The target is a DUF3305 domain-containing protein from Corynebacterium, or possibly one domain of it. The site on it combines exposed strand edges, a hydrophobic patch on a helix and loops rich in polar and charged residues. This account describes computed structures and binding effects, with nothing measured in a lab.

Target sequence: MTFRIVAGPVLLSGVRACNRAGSNPDKVAYMEPMEVNAGRFYCRPLRHDSRVDDAPVTSRILGLANQDAVAKFLISSTADWESDTAYRFAVAEQTNVEMLALLTVTAVGEDSVTVEVLADDDLDRVLPNDDKVLQKVTLGDGVKAAKEAVHRWVEGFLGKKVVA

Starting design, an 89-residue minibinder: MSEEEREALDFLEELAEFLEEETRRRTGDPRFPLEIDLWYDPESKEFVLDINRYEVDPGGRLRRLLEFIEYRGPFDLEEIKEKVREFNQ

In silico complex, binder last:
């Protein structure tokens, strides 16, 4: 079984999209999926591969009982990154790969986005923590941290405004 | 493409190839894969490079981050390769 290089697609495409030579000068640079640090949490692209499968959690969050519907959604997530229409992240705790929430950044015109975070559980739920030096955190802590980190990413990296 | 972008891509491609070679060299425990994790720190506005070792379940799904090496730059490819060899013993 071969392992996958998680950072490769994000780095290669993000850098190239911003500086693609010979592109139409009016064309907005396209973003490849990338990961954003949120302190005790992180926001990563959605995955549906042999090593990471966000389909079950995505299905519960969105109420998509049909496996084909979930698979189409995950494919559309990648396409939306490439077209700059929406950037979708799985929110996770830094020691764990499991998706906790779905964060969606949706383009509104050329200069603005909205940010929405959805979860399928009680925000007061204390997350499992096997690391003795890390303090306990809740799902709600992750939702808040992800919103704050992505807000800074939108303003600092994308150069756009969050509106609602 | 800028010269800096080209250098970054060459660096990551070479590191990715090296990690594949290291995985093949270390036989007998495919349950602890190595992955590159390049992420953006929105507070410092910097990219951070991690080499992560994961625990997998019997089906090969990543579960938990077991350990990592982290670089905030400058990224020295030969230094990172040397550290990965020690890490992967």

At the outset, binder Tyr40 lies against target Met34, Trp153 and Phe157, with binder Pro42 close by on the same target helix. Binder residues 61 to 65 follow the target loops around Arg51 and Val97. Every substitution below is in the binder, and each round is compared with the working design, the best so far.

The first round makes L9R and R61K, and comes out far behind in the prediction. The binder's loop residue Arg61 had formed a salt bridge with target Asp53 and hydrogen bonds to the backbone of Asp49 and Ser50, while Leu9 only grazed the target. The variant has no reliable placement, so its contacts cannot show which change matters.

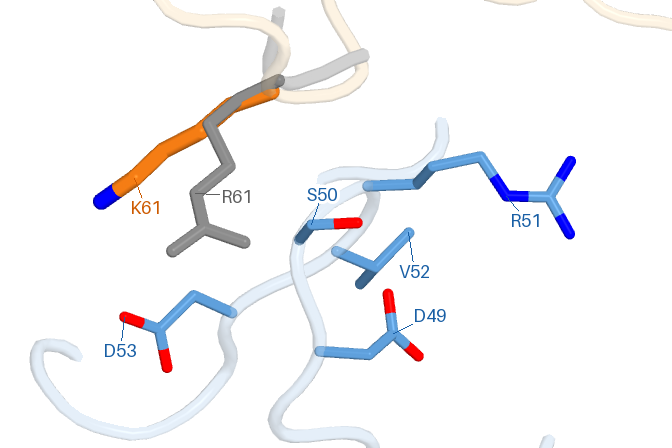
R61K near target Asp49, Ser50, Arg51 and Asp53, with the old side chain gray, the new one orange and the target blue. The close-ups each come from a single predicted structure, whose polar contacts are dashed; the text follows the consensus of the predictions, so the two can differ.

Round 2 combines E5A, L9R and W39F and comes out ahead in the prediction, so all three are kept. In the first helix, Ala5 gives up a contact with target Val15, and Arg9 just brushes Pro25. On the first strand, Phe39 covers target Glu35 and Asn37 as tryptophan did. These contacts do not explain the gain, but L9R can evidently be tolerated.

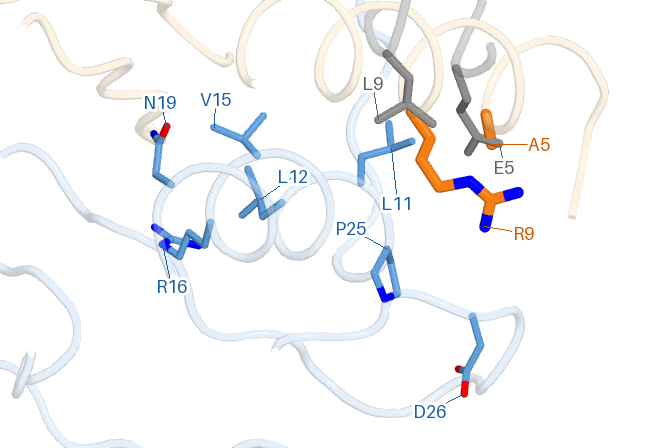
L9R and E5A near target Leu11, Val15 and Pro25.

With E4Q and A8L in the first helix, round 3 is about level in the prediction. The binder shifts, position 8 trades target Phe3 for Leu12, and Gln4 stays peripheral. Neither is carried forward.

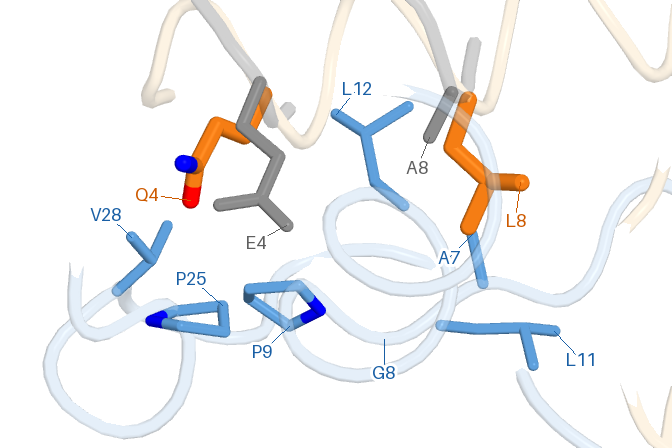
A8L and E4Q near target Pro9 and Leu12, with the old binder laid onto the new pose.

Round 4 brings A16W, R61H and R64T, and the prediction puts it far behind, with no dependable pose. Binder Ala16 had no lasting contact, but Arg61 and Arg64 paired with target Asp53 and Asp130. Losing both positive charges is a plausible cause, though the bulky tryptophan could also disturb the first helix.

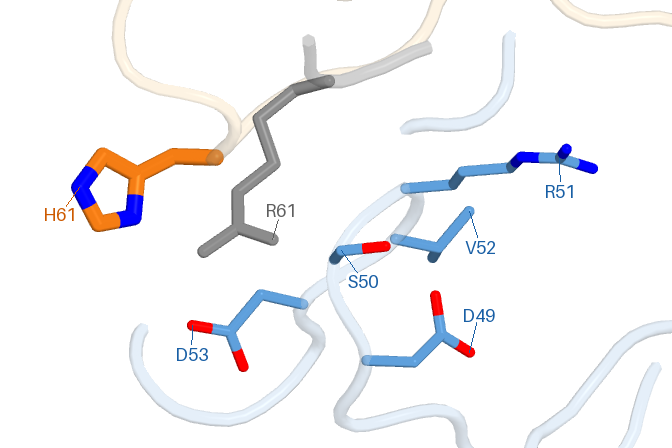
R61H near target Ser50 and Asp53, with the variant laid onto the earlier pose.

F75T and E78F, in round 5, also come out far behind in the prediction. Binder Phe75, in a loop, had a backbone hydrogen bond to target Phe3, whereas Thr75 only rests against Ile5. Phe78, in the second helix, finds no steady partner. Threonine has the same backbone groups, so the lost bond probably reflects the accompanying shift in pose.

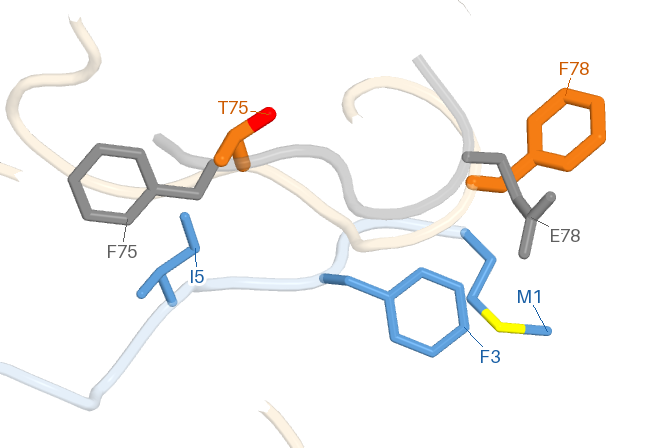
F75T and E78F near target Met1, Phe3 and Ile5.

Round 6 makes E7R and P33V, comes out ahead in the prediction and becomes the working design. Arg7 drops the first helix's contact with target Phe3, while Val33 meets target Arg51 as proline did. As the pose moves, binder Gly60 gains a backbone hydrogen bond to Arg51, though binder Glu35 and Arg63 lose bonds. Valine suits a strand better than proline, which may help, but its effect is not isolated.

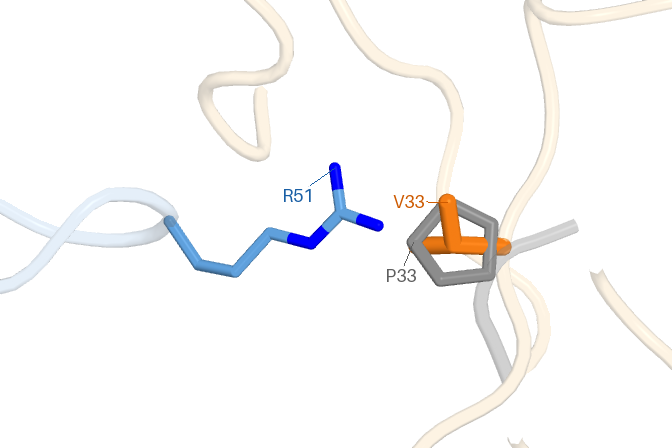
P33V beside target Arg51.

The prediction has round 7, E13P with P42A, coming out behind. Binder Pro42 had nestled among target Val36, Asn37, Ala149 and Arg152, and the smaller alanine reaches only the last two. Position 13 makes no steady contact either way, but proline may kink its helix, so either change could be responsible.

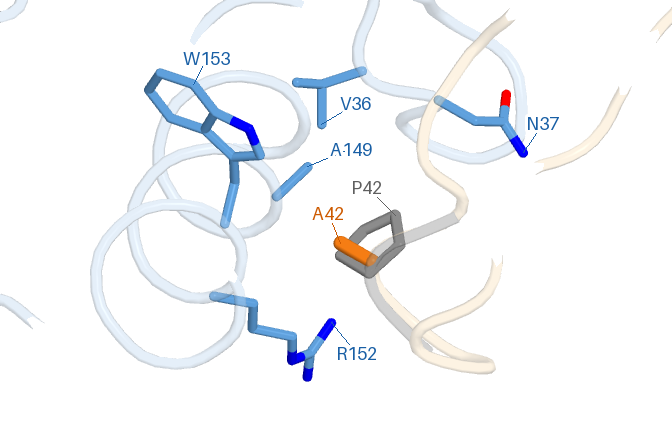
P42A near target Val36, Asn37, Ala149 and Arg152, with the old binder laid onto the new pose.

R9N and E43D leave round 8 roughly even in the prediction, and neither is kept. Asn9 only skims target Leu12 and Val15. In the loop, Asp43 preserves the salt bridge to target Arg152, so the shorter acid seems to reach well enough.

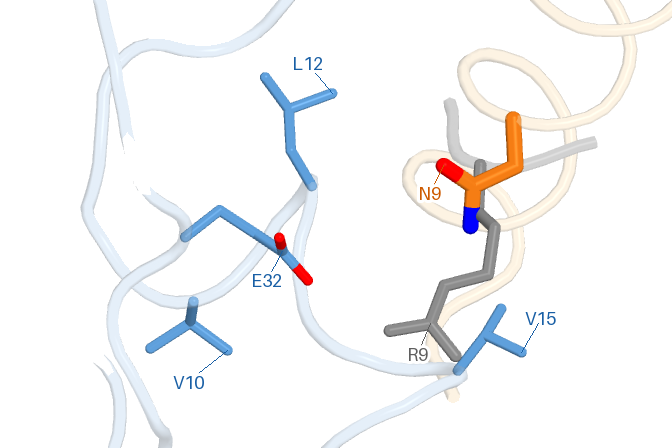
R9N near target Leu12 and Val15.

Round 9 tries E13R, D50K and L62I and comes out behind in the prediction. Arg13 stays clear of the target, Lys50 on the second strand adds a hydrogen bond to target Gln94, and Ile62 keeps leucine's contacts with target Arg51, Val52 and Val97. The cost may lie in the shifted pose, where binder Tyr40 and Phe47 leave target Met34 and Gly60 loses its bond to Arg51.

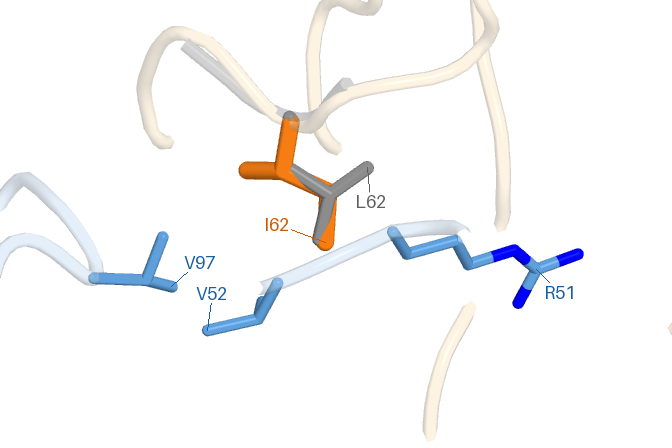
L62I near target Arg51, Val52 and Val97.

For E4G, Y40V and D41N in round 10, the prediction comes out far behind and settles on no convincing pose. Binder positions 4 and 41 had contributed little contact, whereas Tyr40 spanned target Met34, Trp153 and Phe157. Valine is probably too short to cover that hydrophobic patch, although the other changes cannot be cleared.

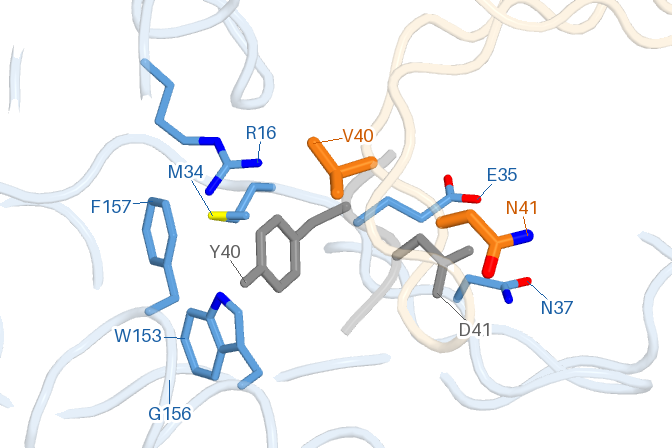
Y40V and D41N near target Met34, Asn37, Trp153 and Phe157, with the variant laid onto the earlier pose.

Round 11 makes L38V, Y40W and E46R, and it too lands far behind in the prediction. Trp40 retains tyrosine's partners and its backbone bonds to target Glu35 and Asn37. On the same strand, Val38 loses leucine's contact with target Leu12, while Arg46 on the next strand engages nothing steadily. The pose shifts, but the contacts leave so large a drop unexplained.

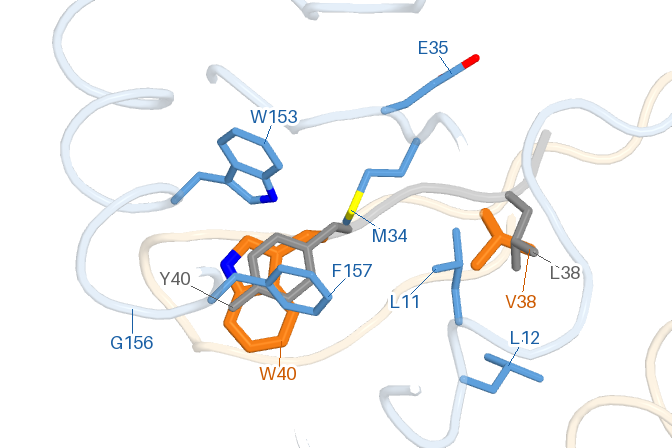
Y40W and L38V near target Leu12, Met34, Trp153 and Phe157.

N52R, Y54W and L62I make up round 12, which comes out ahead in the prediction, and all are adopted. On the second strand, Asn52 had no steady partner, but the longer arginine hydrogen-bonds to both the side chain and backbone of target Gln94. Tyr54 touched only target Val97, while tryptophan's broader ring also covers Thr95 and Asn96. Ile62 holds on to target Arg51 and Val97.

The pose moves too. Binder Leu19 and Glu22 now meet target Phe3, and Gly28 bonds to the backbone of Met1, while binder Glu43 loses its salt bridge to Arg152. The wider coverage may account for the gain, though no single substitution can take the credit.

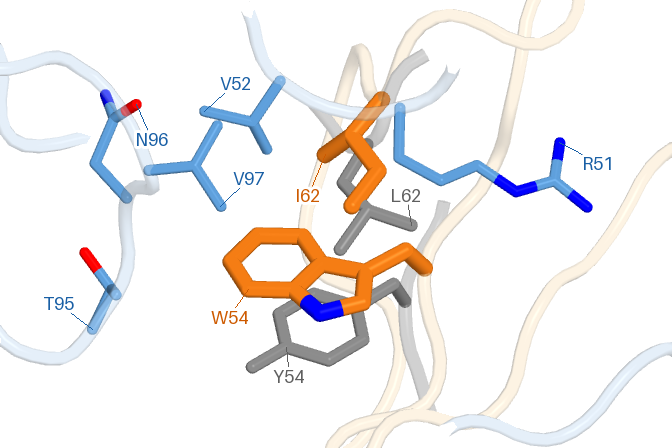
L62I and Y54W near target Arg51, Thr95, Asn96 and Val97.

Round 13, with D10E and E79K, comes out far behind in the prediction. Neither helical position steadily touches the target, before or after. Yet the binder shifts, and its Gly28, Leu34 and Ile36 lose backbone bonds to target Met1, Arg4 and Val6. New salt bridges elsewhere apparently cannot replace that strand pairing, and why these changes disturb it is unclear.

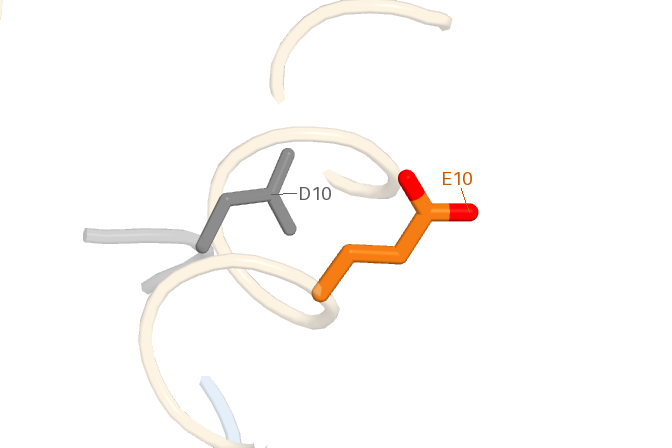
D10E, with no target residue near enough to draw.

L19F and L65K put round 14 far behind in the prediction. Leu19, in the first helix, had rested on target Phe3 and Ile5, and the larger phenylalanine keeps neither contact. On the third strand, Lys65 stays against target Thr95 and adds hydrogen bonds there and to Gln94. These seem outweighed as binder Glu22, Gly28 and Leu34 lose contacts at the target's N-terminus.

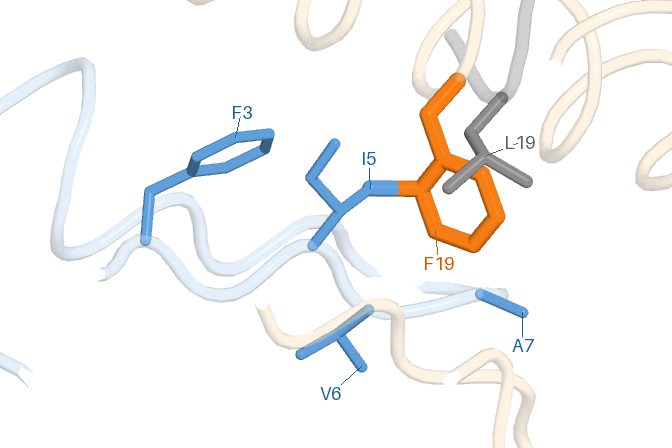
L19F near target Phe3 and Ile5.

In round 15, E13R, R61K and L66E come out far behind in the prediction. Lys61 only grazes the target loop, without arginine's salt bridge or hydrogen bonds, and binder positions 13 and 66 remain out of steady contact. The binder again slips from target Met1 and Phe3, which may be the greater loss.

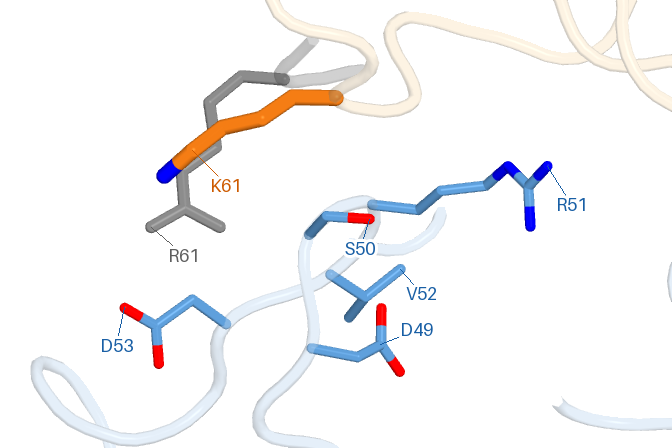
R61K near target Asp49, Ser50 and Asp53.

Round 16 pairs R61K with R63K, ends about level in the prediction and is not adopted. Lys61 again forfeits the bonds to target Asp49, Ser50 and Asp53, and position 63 has no steady partner. Binder Gly28 loses its bond to Met1, while binder Glu35 exchanges a salt bridge to target Arg4 for one to Arg51. Lysine at 61 can therefore be tolerated, and probably does not explain the earlier drops by itself.

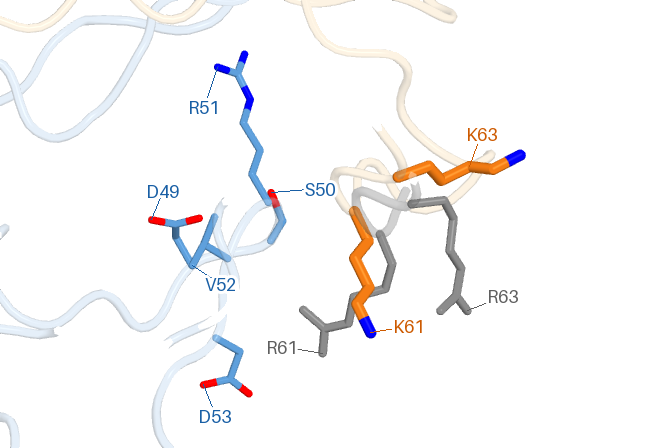
R61K and R63K near target Ser50, Arg51 and Asp53.

The best design overall is the one from round 12, carrying E5A, E7R, L9R, P33V, W39F, N52R, Y54W and L62I. It comes out far ahead of the start in the prediction, with a confidently modelled interface.

Final design: MSEEARRARDFLEELAEFLEEETRRRTGDPRFVLEIDLFYDPESKEFVLDIRRWEVDPGGRIRRLLEFIEYRGPFDLEEIKEKVREFNQ

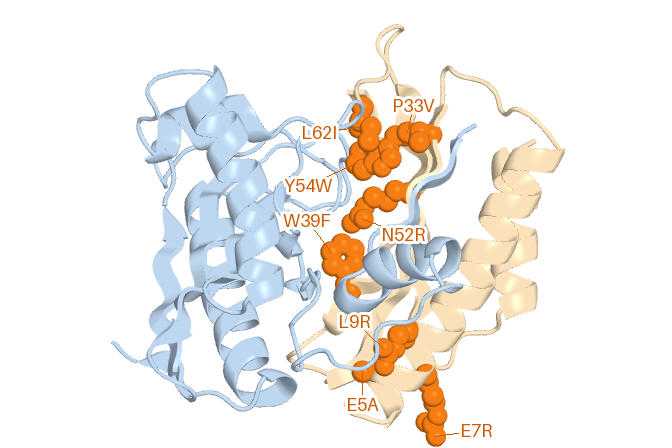
The final complex, with the target pale blue, the binder pale orange and the substituted side chains as orange spheres.

The predictions favor a binder that pairs its backbone with the target's N-terminal strand, here through Leu34, Ile36 and Leu38, with an aliphatic side chain like Leu19 against target Phe3 and Ile5. They favor tyrosine at binder position 40 over target Met34, Trp153 and Phe157, and proline at 42 against Val36 and the neighboring helix. At the target's Gln94 to Val97 loop, the preferred combination is a long hydrogen-bond donor at binder position 52, a broad aromatic at 54 and a branched hydrophobic residue at 62. Arginine at 61 complements target Asp53, though it appears replaceable.

Since substitutions always came in groups, these preferences remain inferences. The predictions argue against shrinking binder positions 40 and 42, enlarging position 19, or accepting extra polar contacts at the expense of strand pairing. Even changes away from the interface call for care, because they can move the whole modelled pose.